The surface this binder covers is made of a few neighboring pieces: the target's N-terminal tail, the edge of the strand that follows it, and the face of an adjacent helix with the loop leading into it. The target is a [ribosomal protein bS18]-alanine N-acetyltransferase from an Acidobacteriota bacterium. Every structure and binding outcome we will discuss is computed, not measured.

Here is the target: MISNCYFARLTVKDVPALQPLEDQVKLAFWGKENYRRFLEEYPDYFGCKAVLTTDSGKETLIGFFLARAICENLEILKLGVFPGYQRQGIGTALMQNAFAEGIQRGCSRCFLEVRKSNQTAIQFYYSHNFRIAGTRLNYYTDPVEDAWIMERPL

And here is our starting minibinder, 92 residues long: NDDDLSAIIILWKDNGKYFLLVKLYDEDGDFLDRVMFMLDDDFSLEDSEEGWDNFFEDYPELPEYLKKAAEKHFGIKLKDSNITFKAKKYAN

Here is the predicted structure of the unmutated complex.
């Protein structure tokens, strides 16, 4: 009845599993110490992992988000799902977890930055009621690219 | 103490999949933790407000199953009187 996938709080023990996903979705590499600080020392930061349990009982991280809640603002810093597991509701579940935690923390709006060329992510964010709110010129590197700022109410 | 914990368990459908959100609260009603599960079942459900209001009447074994899943994940025991089950057409 319950599938082999569940969604739970991201902890510093998960960090080694995040780096392959960072590479695949071109997320900034933060290193283990920065992740440790964000997840253990800075209460404004939080995350959620999507975990697949195989028939042998092995658990594999297949997606995650990292976010920051400060005052009324929830910022999605990273959100990714391994390509083999996309379009299975995992991204939606991660996003809904982010919104629920942000609301619990007193946030009333959510925002993020995304490469203008990342149409798949942009359409995903549109489907979650985000809208374009601005542009940051040359925000990304390797390659250099503008970012759209997208936001929604919570 | 586990006997004083409470939970809200919310079931909904999105993109053809059913999700289960479990929110756990302490004895003072303060939020403690959450977990979400995906269900691999396909429920026969009329997609209307009335269909969702009657969901657990149509699937009466589901509340005990969901309680056990939550207890297993958190390593706790929950009193039935401390669990609120909701099924919603739209996620909040």
């Amino acid at each position: 009845m319950i599938s082999n996938c569940y969604f739970a709080r991201l902890t510093v023990k998960d960090v080694p599993a995040l780096q392959p996903l960072e590479d695949q979705v071109k997320l900034a590499f933060w290193g283990k110490e920065n992740y440790r600080r964000f997840l253990e020392e800075y209460p404004d930061y939080f995350g959620c992992k999507a975990v697949l349990t195989t028939d042998s009982g092995k658990e594999t991280l297949i997606g995650f988000f990292l976010a920051r809640a400060i005052c009324e603002n929830l910022e999605i810093l990273k959100l990714g799902v391994f390509p083999g597991y996309q379009r299975q509701g995992i991204g939606t579940a991660l996003m809904q977890n982010a919104f629920a935690e942000g609301i619990q923390r007193g946030c009333s709006r959510c925002f993020l930055e995304v490469r203008k060329s990342n149409q798949t992510a942009i359409q995903f964010y549109y489907s979650h009621n985000f809208r374009i709110a601005g542009t940051r010129l040359n925000y990304y590197t390797d390659p250099v690219e503008d970012a759209w700022i997208m936001e929604r109410p919570l | 103490n586990d006997d004083d914990l409470s939970a809200i368990i919310i079931l909904w459908k999105d993109n053809g999949k059913y999700f289960l959100l479990v929110k756990l609260y302490d004895e003072d009603g303060d939020f403690l933790d959450r977990v979400m599960f995906m269900l691999d079942d396909d429920f026969s459900l009329e997609d209307s407000e009335e269909g969702w209001d009657n969901f657990f009447e149509d699937y009466p074994e589901l509340p005990e199953y969901l309680k056990k899943a939550a207890e297993k994940h958190f390593g706790i025991k929950l009193k039935d009187s401390n669990i609120t089950f909701k099924a919603k057409k739209y996620a909040n």

The binder lays its third strand alongside the target's strand and tail, backbone to backbone, while side chains from its sheet reach over to the helix. We compare each candidate with the reference, the best design so far, and carry its mutations forward only if it improves on that reference.

## Candidate 1

We begin with K17Y+Y65E, which is predicted to bind better. Binder Lys17 only grazes target Gln88, whereas tyrosine rests against Gln88 and Gly89 and hydrogen-bonds to the Gly89 backbone. Binder Glu65 keeps the old tyrosine's contacts with target Met1 and Ile2 and adds a hydrogen bond to the Met1 backbone. Loops leave backbone groups free for such bonds, so either mutation could be helping. This becomes our reference.

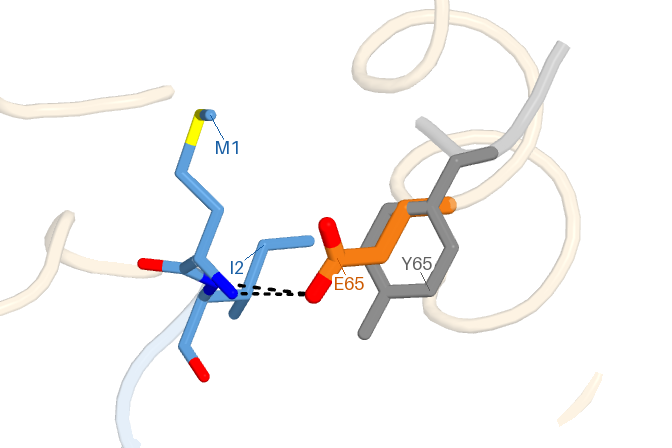
Y65E, with the old side chain in gray, the new one in orange, and target Met1 and Ile2 in blue. Throughout, dashed lines are the polar contacts of just the one model drawn; the text follows the consensus of the predictions, so the two can differ.

## Candidate 2

F31V+N92H is a far poorer predicted binder. Valine gives up the light touch of binder Phe31 on target Gln104, while His92 gains contact with target Ile103. Farther off, binder Trp12 and Met38 lose their packing against target Gln96 and Phe7, respectively. Those indirect losses may matter more than the small local exchange.

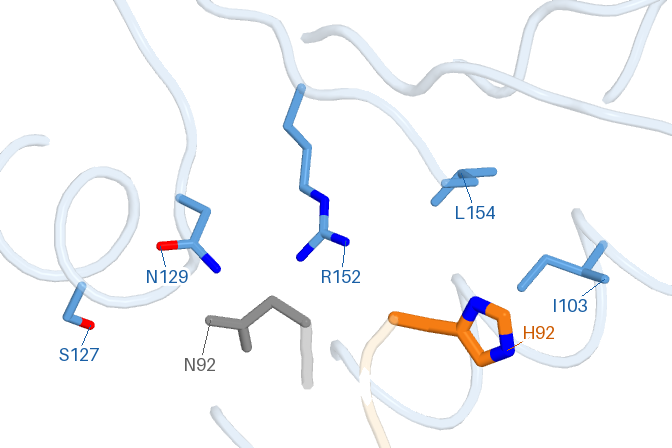
N92H beside target Ile103, Ser127 and Asn129.

## Candidate 3

With M36R+D40S, the design is much less likely to bind, by the model, and has no reliable placement on the target. In the reference, binder Met36 sits among target Phe7, Ala93 and Asn97, and binder Asp40 pairs its backbone with target Met1. A charged arginine plausibly suits that partly nonpolar niche badly, although we cannot separate its effect from the serine's.

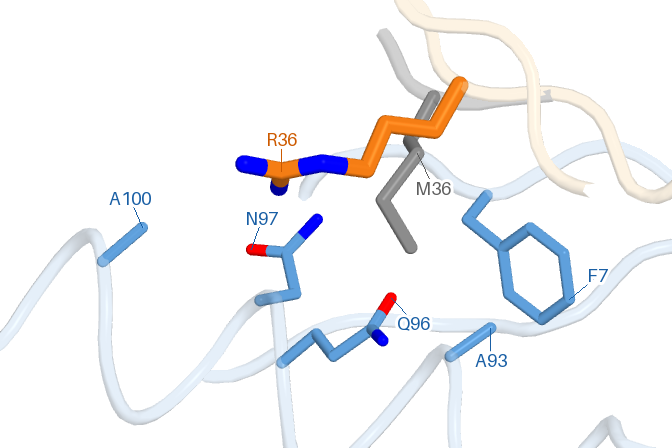
M36R with target Phe7, Ala93, Gln96 and Asn97.

## Candidate 4

W12L+G51A is predicted to bind far worse, and the model cannot settle on a complex. Binder Trp12 normally lies against target Gln96, which a smaller leucine may not reach. Gly51, in the binder's first helix, has no lasting target contact, so any effect of alanine there would presumably act through the binder's own shape.

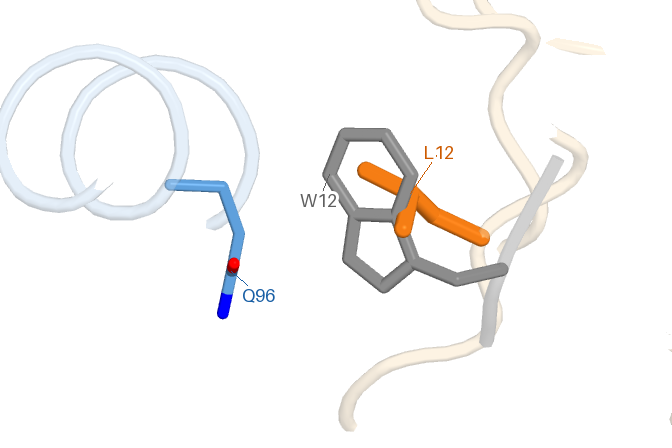
W12L next to target Gln96.

## Candidate 5

Now take R34K+L39F, which is expected to reduce affinity. Lysine preserves the salt bridge from binder Arg34 to target Glu101 but drops the hydrogen bond to Gln104; arginine's broad, forked tip may be better at serving both partners. Binder Phe39 gains packing against target Ile2, yet contacts elsewhere slip, including that of binder Phe19 with target Thr92.

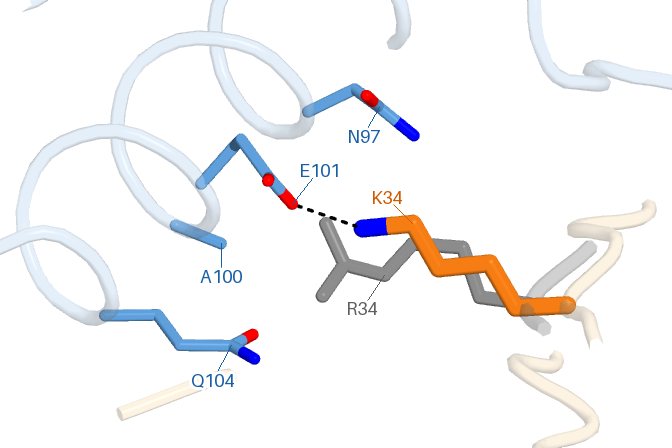
R34K facing target Asn97, Ala100, Glu101 and Gln104.

## Candidate 6

F19T+H73M gives a much poorer predicted binder, with no trustworthy bound arrangement. Both mutations take a ring out of the interface: binder Phe19 covers Thr92 and Ala93 on the target helix, and binder His73 leans on target Tyr6. Threonine is probably too short to cover the same patch, but the missing histidine could also contribute.

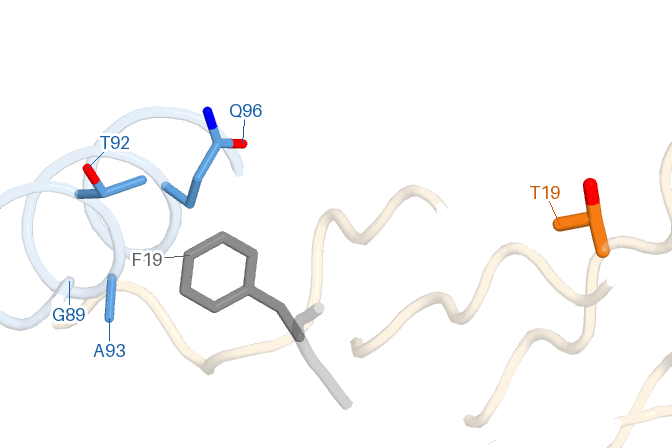
F19T, superimposed on the earlier design's pose, with target Gly89, Thr92, Ala93 and Gln96.

## Candidate 7

The pair D14Q+M38Q is predicted to bind worse. Binder Gln14 touches target Thr92 and Gln96 but lacks the aspartate's hydrogen bond to Gln96. Binder Gln38 keeps the backbone bonds to target Ser3 and finds a hydrogen bond to the Gln88 backbone, while surrendering methionine's packing against Phe7, Gly89 and Ala93. A polar amide seems a poor trade on such a nonpolar patch.

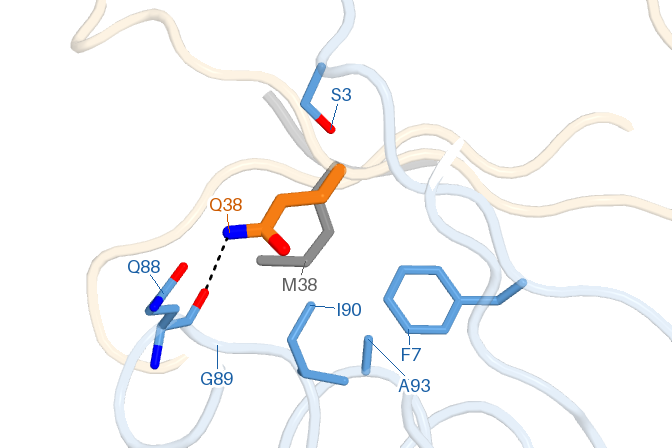
M38Q among target Ser3, Phe7, Gln88, Gly89 and Ala93.

## Candidate 8

By the model, N15L+F19S is far less likely to bind, and there is no dependable complex to inspect. Binder Asn15 only brushes target Thr92, Ser127 and His128, whereas binder Phe19 lies against the helix. Replacing that ring with a small polar group has again accompanied a large drop, which points toward Phe19 without isolating it.

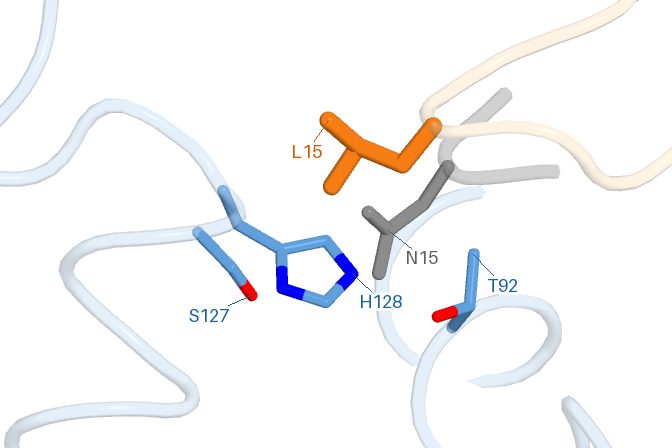
N15L near target Thr92, Ser127 and His128.

## Candidate 9

D14S+A91L is expected to enhance affinity. Binder Ser14 keeps the hydrogen bond to target Gln96 and now nestles against that residue instead of Thr92. Binder Leu91 reaches target Ala100, adding a nonpolar contact that the shorter alanine lacks. Nearby, binder Trp12 and Asn15 gain hydrogen bonds to target Gln96 and the Ser127 backbone, respectively. The gain may come from either site, and both mutations enter the reference.

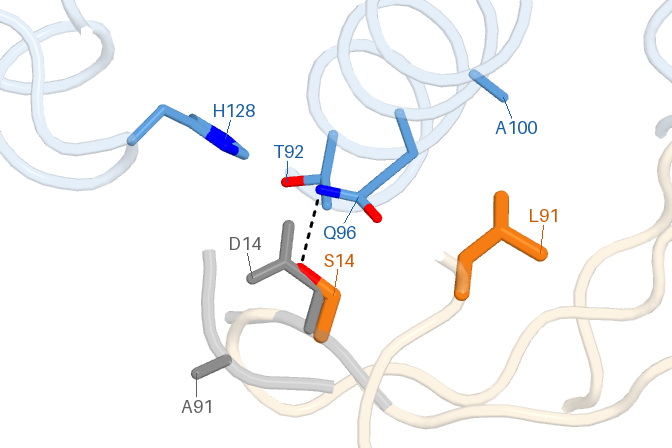
D14S+A91L with target Thr92, Gln96, Ala100 and His128.

## Candidate 10

M36V+D41Q is predicted to bind much worse. Binder Val36 still pairs its backbone with target Phe7 but no longer reaches Ala93, and binder Met38 also comes away from both of these target residues. Binder Gln41 only skims target Met1, where the aspartate sits snugly. A reasonable reading is that strand pairing is not enough without long side chains filling the space between strand and helix.

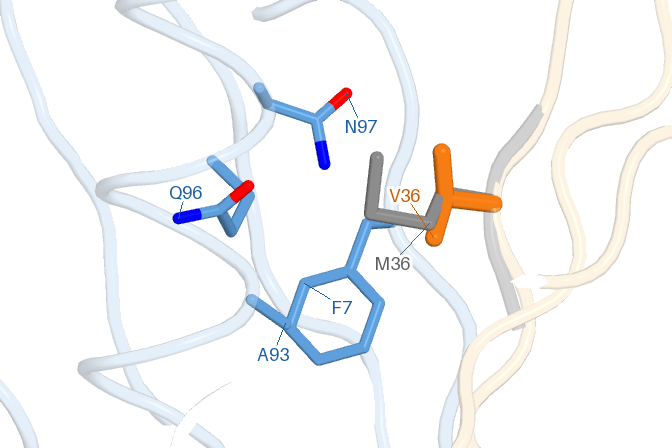
M36V beside target Phe7, Ala93, Gln96 and Asn97.

## Candidate 11

N15R+V35L is a poorer predicted binder. Arg15 still meets target Thr92 and the Ser127 backbone, and Leu35 still meets target Tyr6, so the direct contacts do not explain the result. The cost may be indirect: binder Tyr17 loses its bond to target Gly89 and binder Met38 leaves target Ala93, even as binder Asp33 gains a salt bridge to target Arg9.

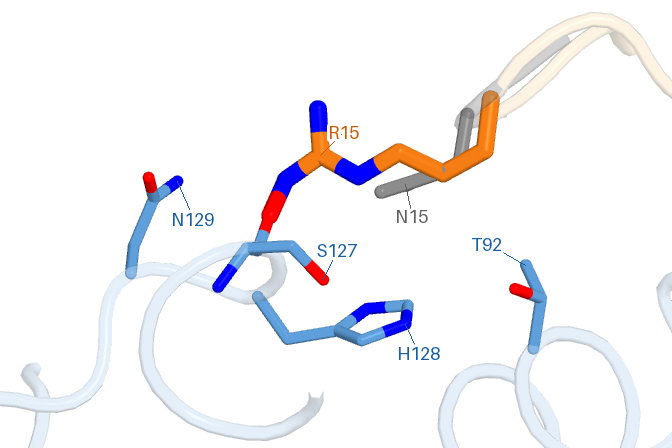
N15R alongside target Thr92, Ser127, His128 and Asn129.

## Candidate 12

Combining Y17R+D40E is expected to reduce affinity. Binder Arg17 bonds to the backbone of target Gln88 but loses the tyrosine's packing along that loop and its bond to Gly89. Binder Glu40 retains the backbone pairing with target Met1. Meanwhile, binder Trp12 and Ser14 lose their hydrogen bonds to target Gln96. A flat ring may seat this part of the sheet better than a flexible, charged chain does.

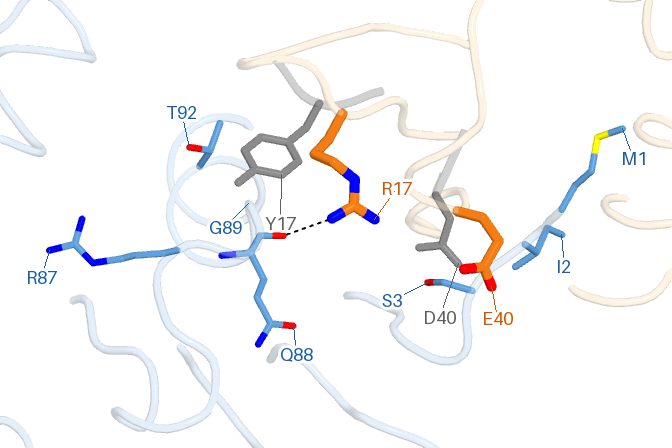
Y17R+D40E with target Met1, Ser3, Gln88 and Gly89.

## Candidate 13

F19V+N92L makes the design much less likely to bind, by the model. Binder Val19 has no stable contact where phenylalanine covers target Thr92 and Ala93, and binder Leu92 meets target Ile103 more faintly than asparagine does. Valine is nonpolar, yet this candidate fares like those with threonine and serine. That suggests position 19 needs size, although each of these substitutions comes with a second mutation.

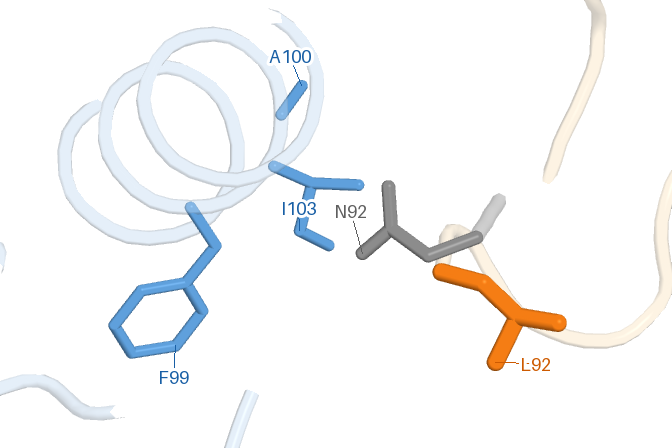
N92L near target Phe99, Ala100 and Ile103.

## Candidate 14

W12L+Y17F is predicted to bind about equally well, so the reference stands. Binder Leu12 loses touch with target Gln96. Binder Phe17 still lies along target Gln88 and Gly89 but, with no hydroxyl, cannot make tyrosine's hydrogen bond. New contacts, such as binder Asn15 bonding to target His128, may compensate. Notice that W12L is tolerated here, so candidate 4's drop may reflect G51A or the different surrounding sequence.

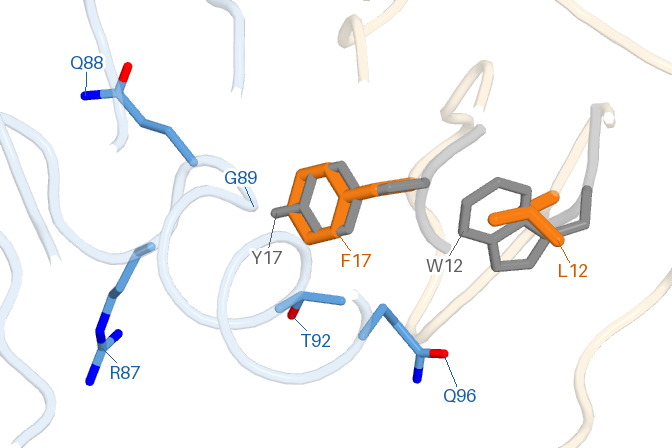
W12L+Y17F with target Gln88, Gly89, Thr92 and Gln96.

## Candidate 15

Y17F+F37V is a far poorer predicted binder, for which the model finds no convincing complex. We have just seen Y17F tolerated, albeit with another partner, so suspicion falls on F37V. In the reference, binder Phe37 spans target Ile2 and Tyr6, linking tail and strand, and valine is probably too small for that job.

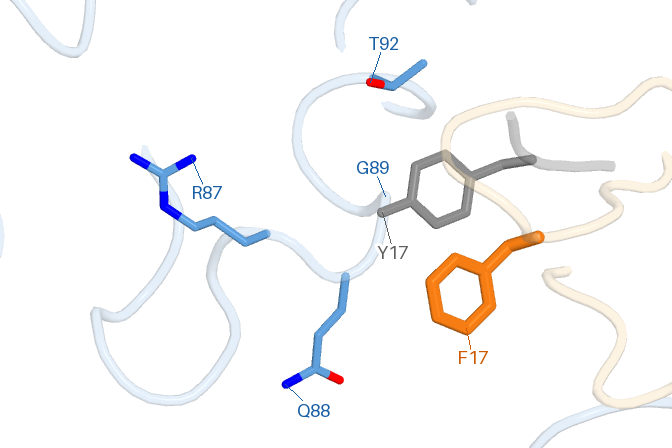
Y17F beside target Arg87, Gln88, Gly89 and Thr92.

## Candidate 16

N15H+D41R is predicted to bind worse. Binder His15 actually broadens the contact around target Ser127 and His128, but binder Arg41 hardly meets target Met1, and binder Ser14 and Tyr17 lose their hydrogen bonds to target Gln96 and Gly89. One possibility is that a positive charge is unwelcome near the target's positively charged amino terminus.

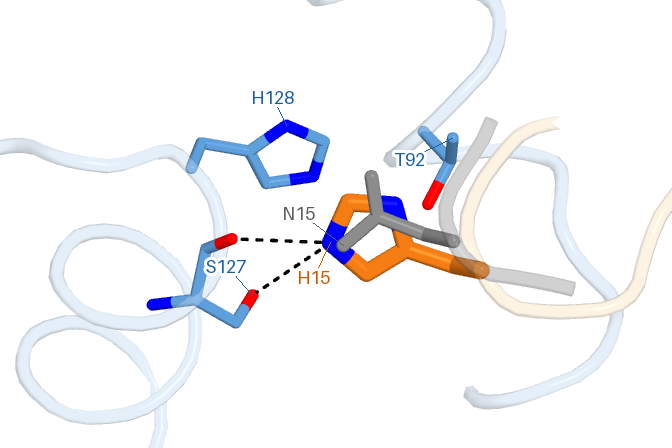
N15H next to target Thr92, Ser127 and His128.

## Candidate 17

W12F+K23E is a better predicted binder. Binder Phe12 replaces tryptophan's hydrogen bond to target Gln96 with ring packing, and binder Glu23 just brushes target Ala100, where lysine has no lasting contact. Binder Asp33 gains the salt bridge to target Arg9, and binder Arg34 settles against target Ala100, while some hydrogen bonds elsewhere are lost. Candidate 14 shows similar shifts without improving, so the smaller ring or the charge reversal may make the difference. We keep both mutations.

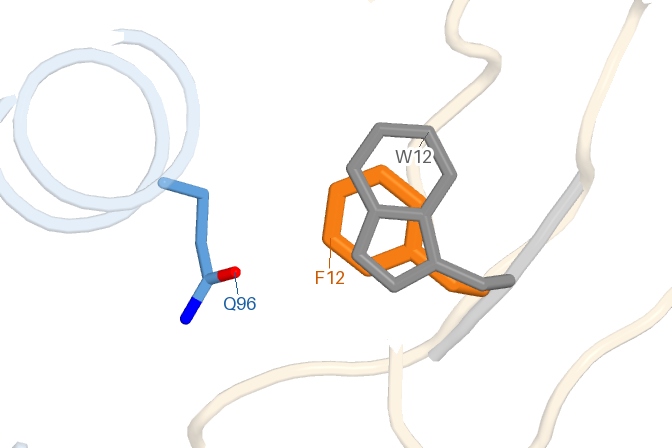
W12F beside target Gln96.

## What the target asks of a binder

Candidate 17 is the best design overall. It carries W12F+D14S+K17Y+K23E+Y65E+A91L and is predicted to bind far better than the start, with a confidently modelled interface.

Its sequence is: NDDDLSAIIILFKSNGYYFLLVELYDEDGDFLDRVMFMLDDDFSLEDSEEGWDNFFEDYPELPEELKKAAEKHFGIKLKDSNITFKAKKYLN

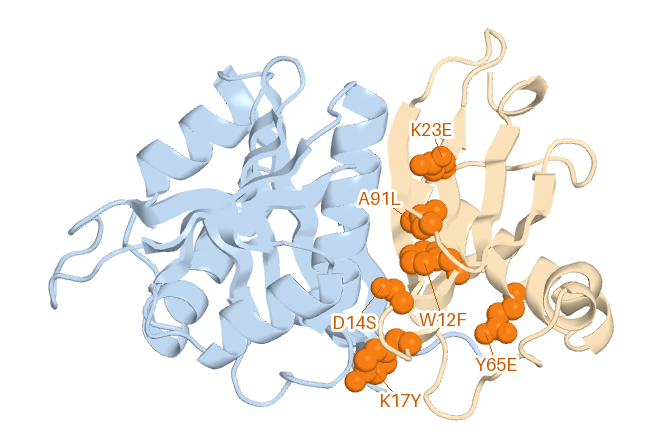
The whole final complex, with the target in pale blue, the binder in pale orange, and side chains that differ from the start as orange spheres.

Because the mutations come in pairs, our lessons about single positions are inferences. The predictions favor a binder whose backbone, at positions 36, 38 and 40, pairs with the target from Met1 to Phe7, supported by large nonpolar side chains. Binder Met36 and Met38 fill the space between the target's strand and helix, binder Phe37 spans target Ile2 and Tyr6, and binder Phe19 covers target Thr92 and Ala93.

Around that core, they favor a ring at binder position 17 against target Gln88 and Gly89, binder Phe12 and Ser14 at target Gln96, and binder Arg34 opposite target Glu101. Binder Glu65 by the target's tail, and Leu91 and Glu23 toward its helix, also belong to favored combinations. What the predictions suggest avoiding is a smaller side chain at binder position 19 or 37, a short or charged one at 36, a polar one at 38, and, more tentatively, a positive charge beside the target's amino terminus.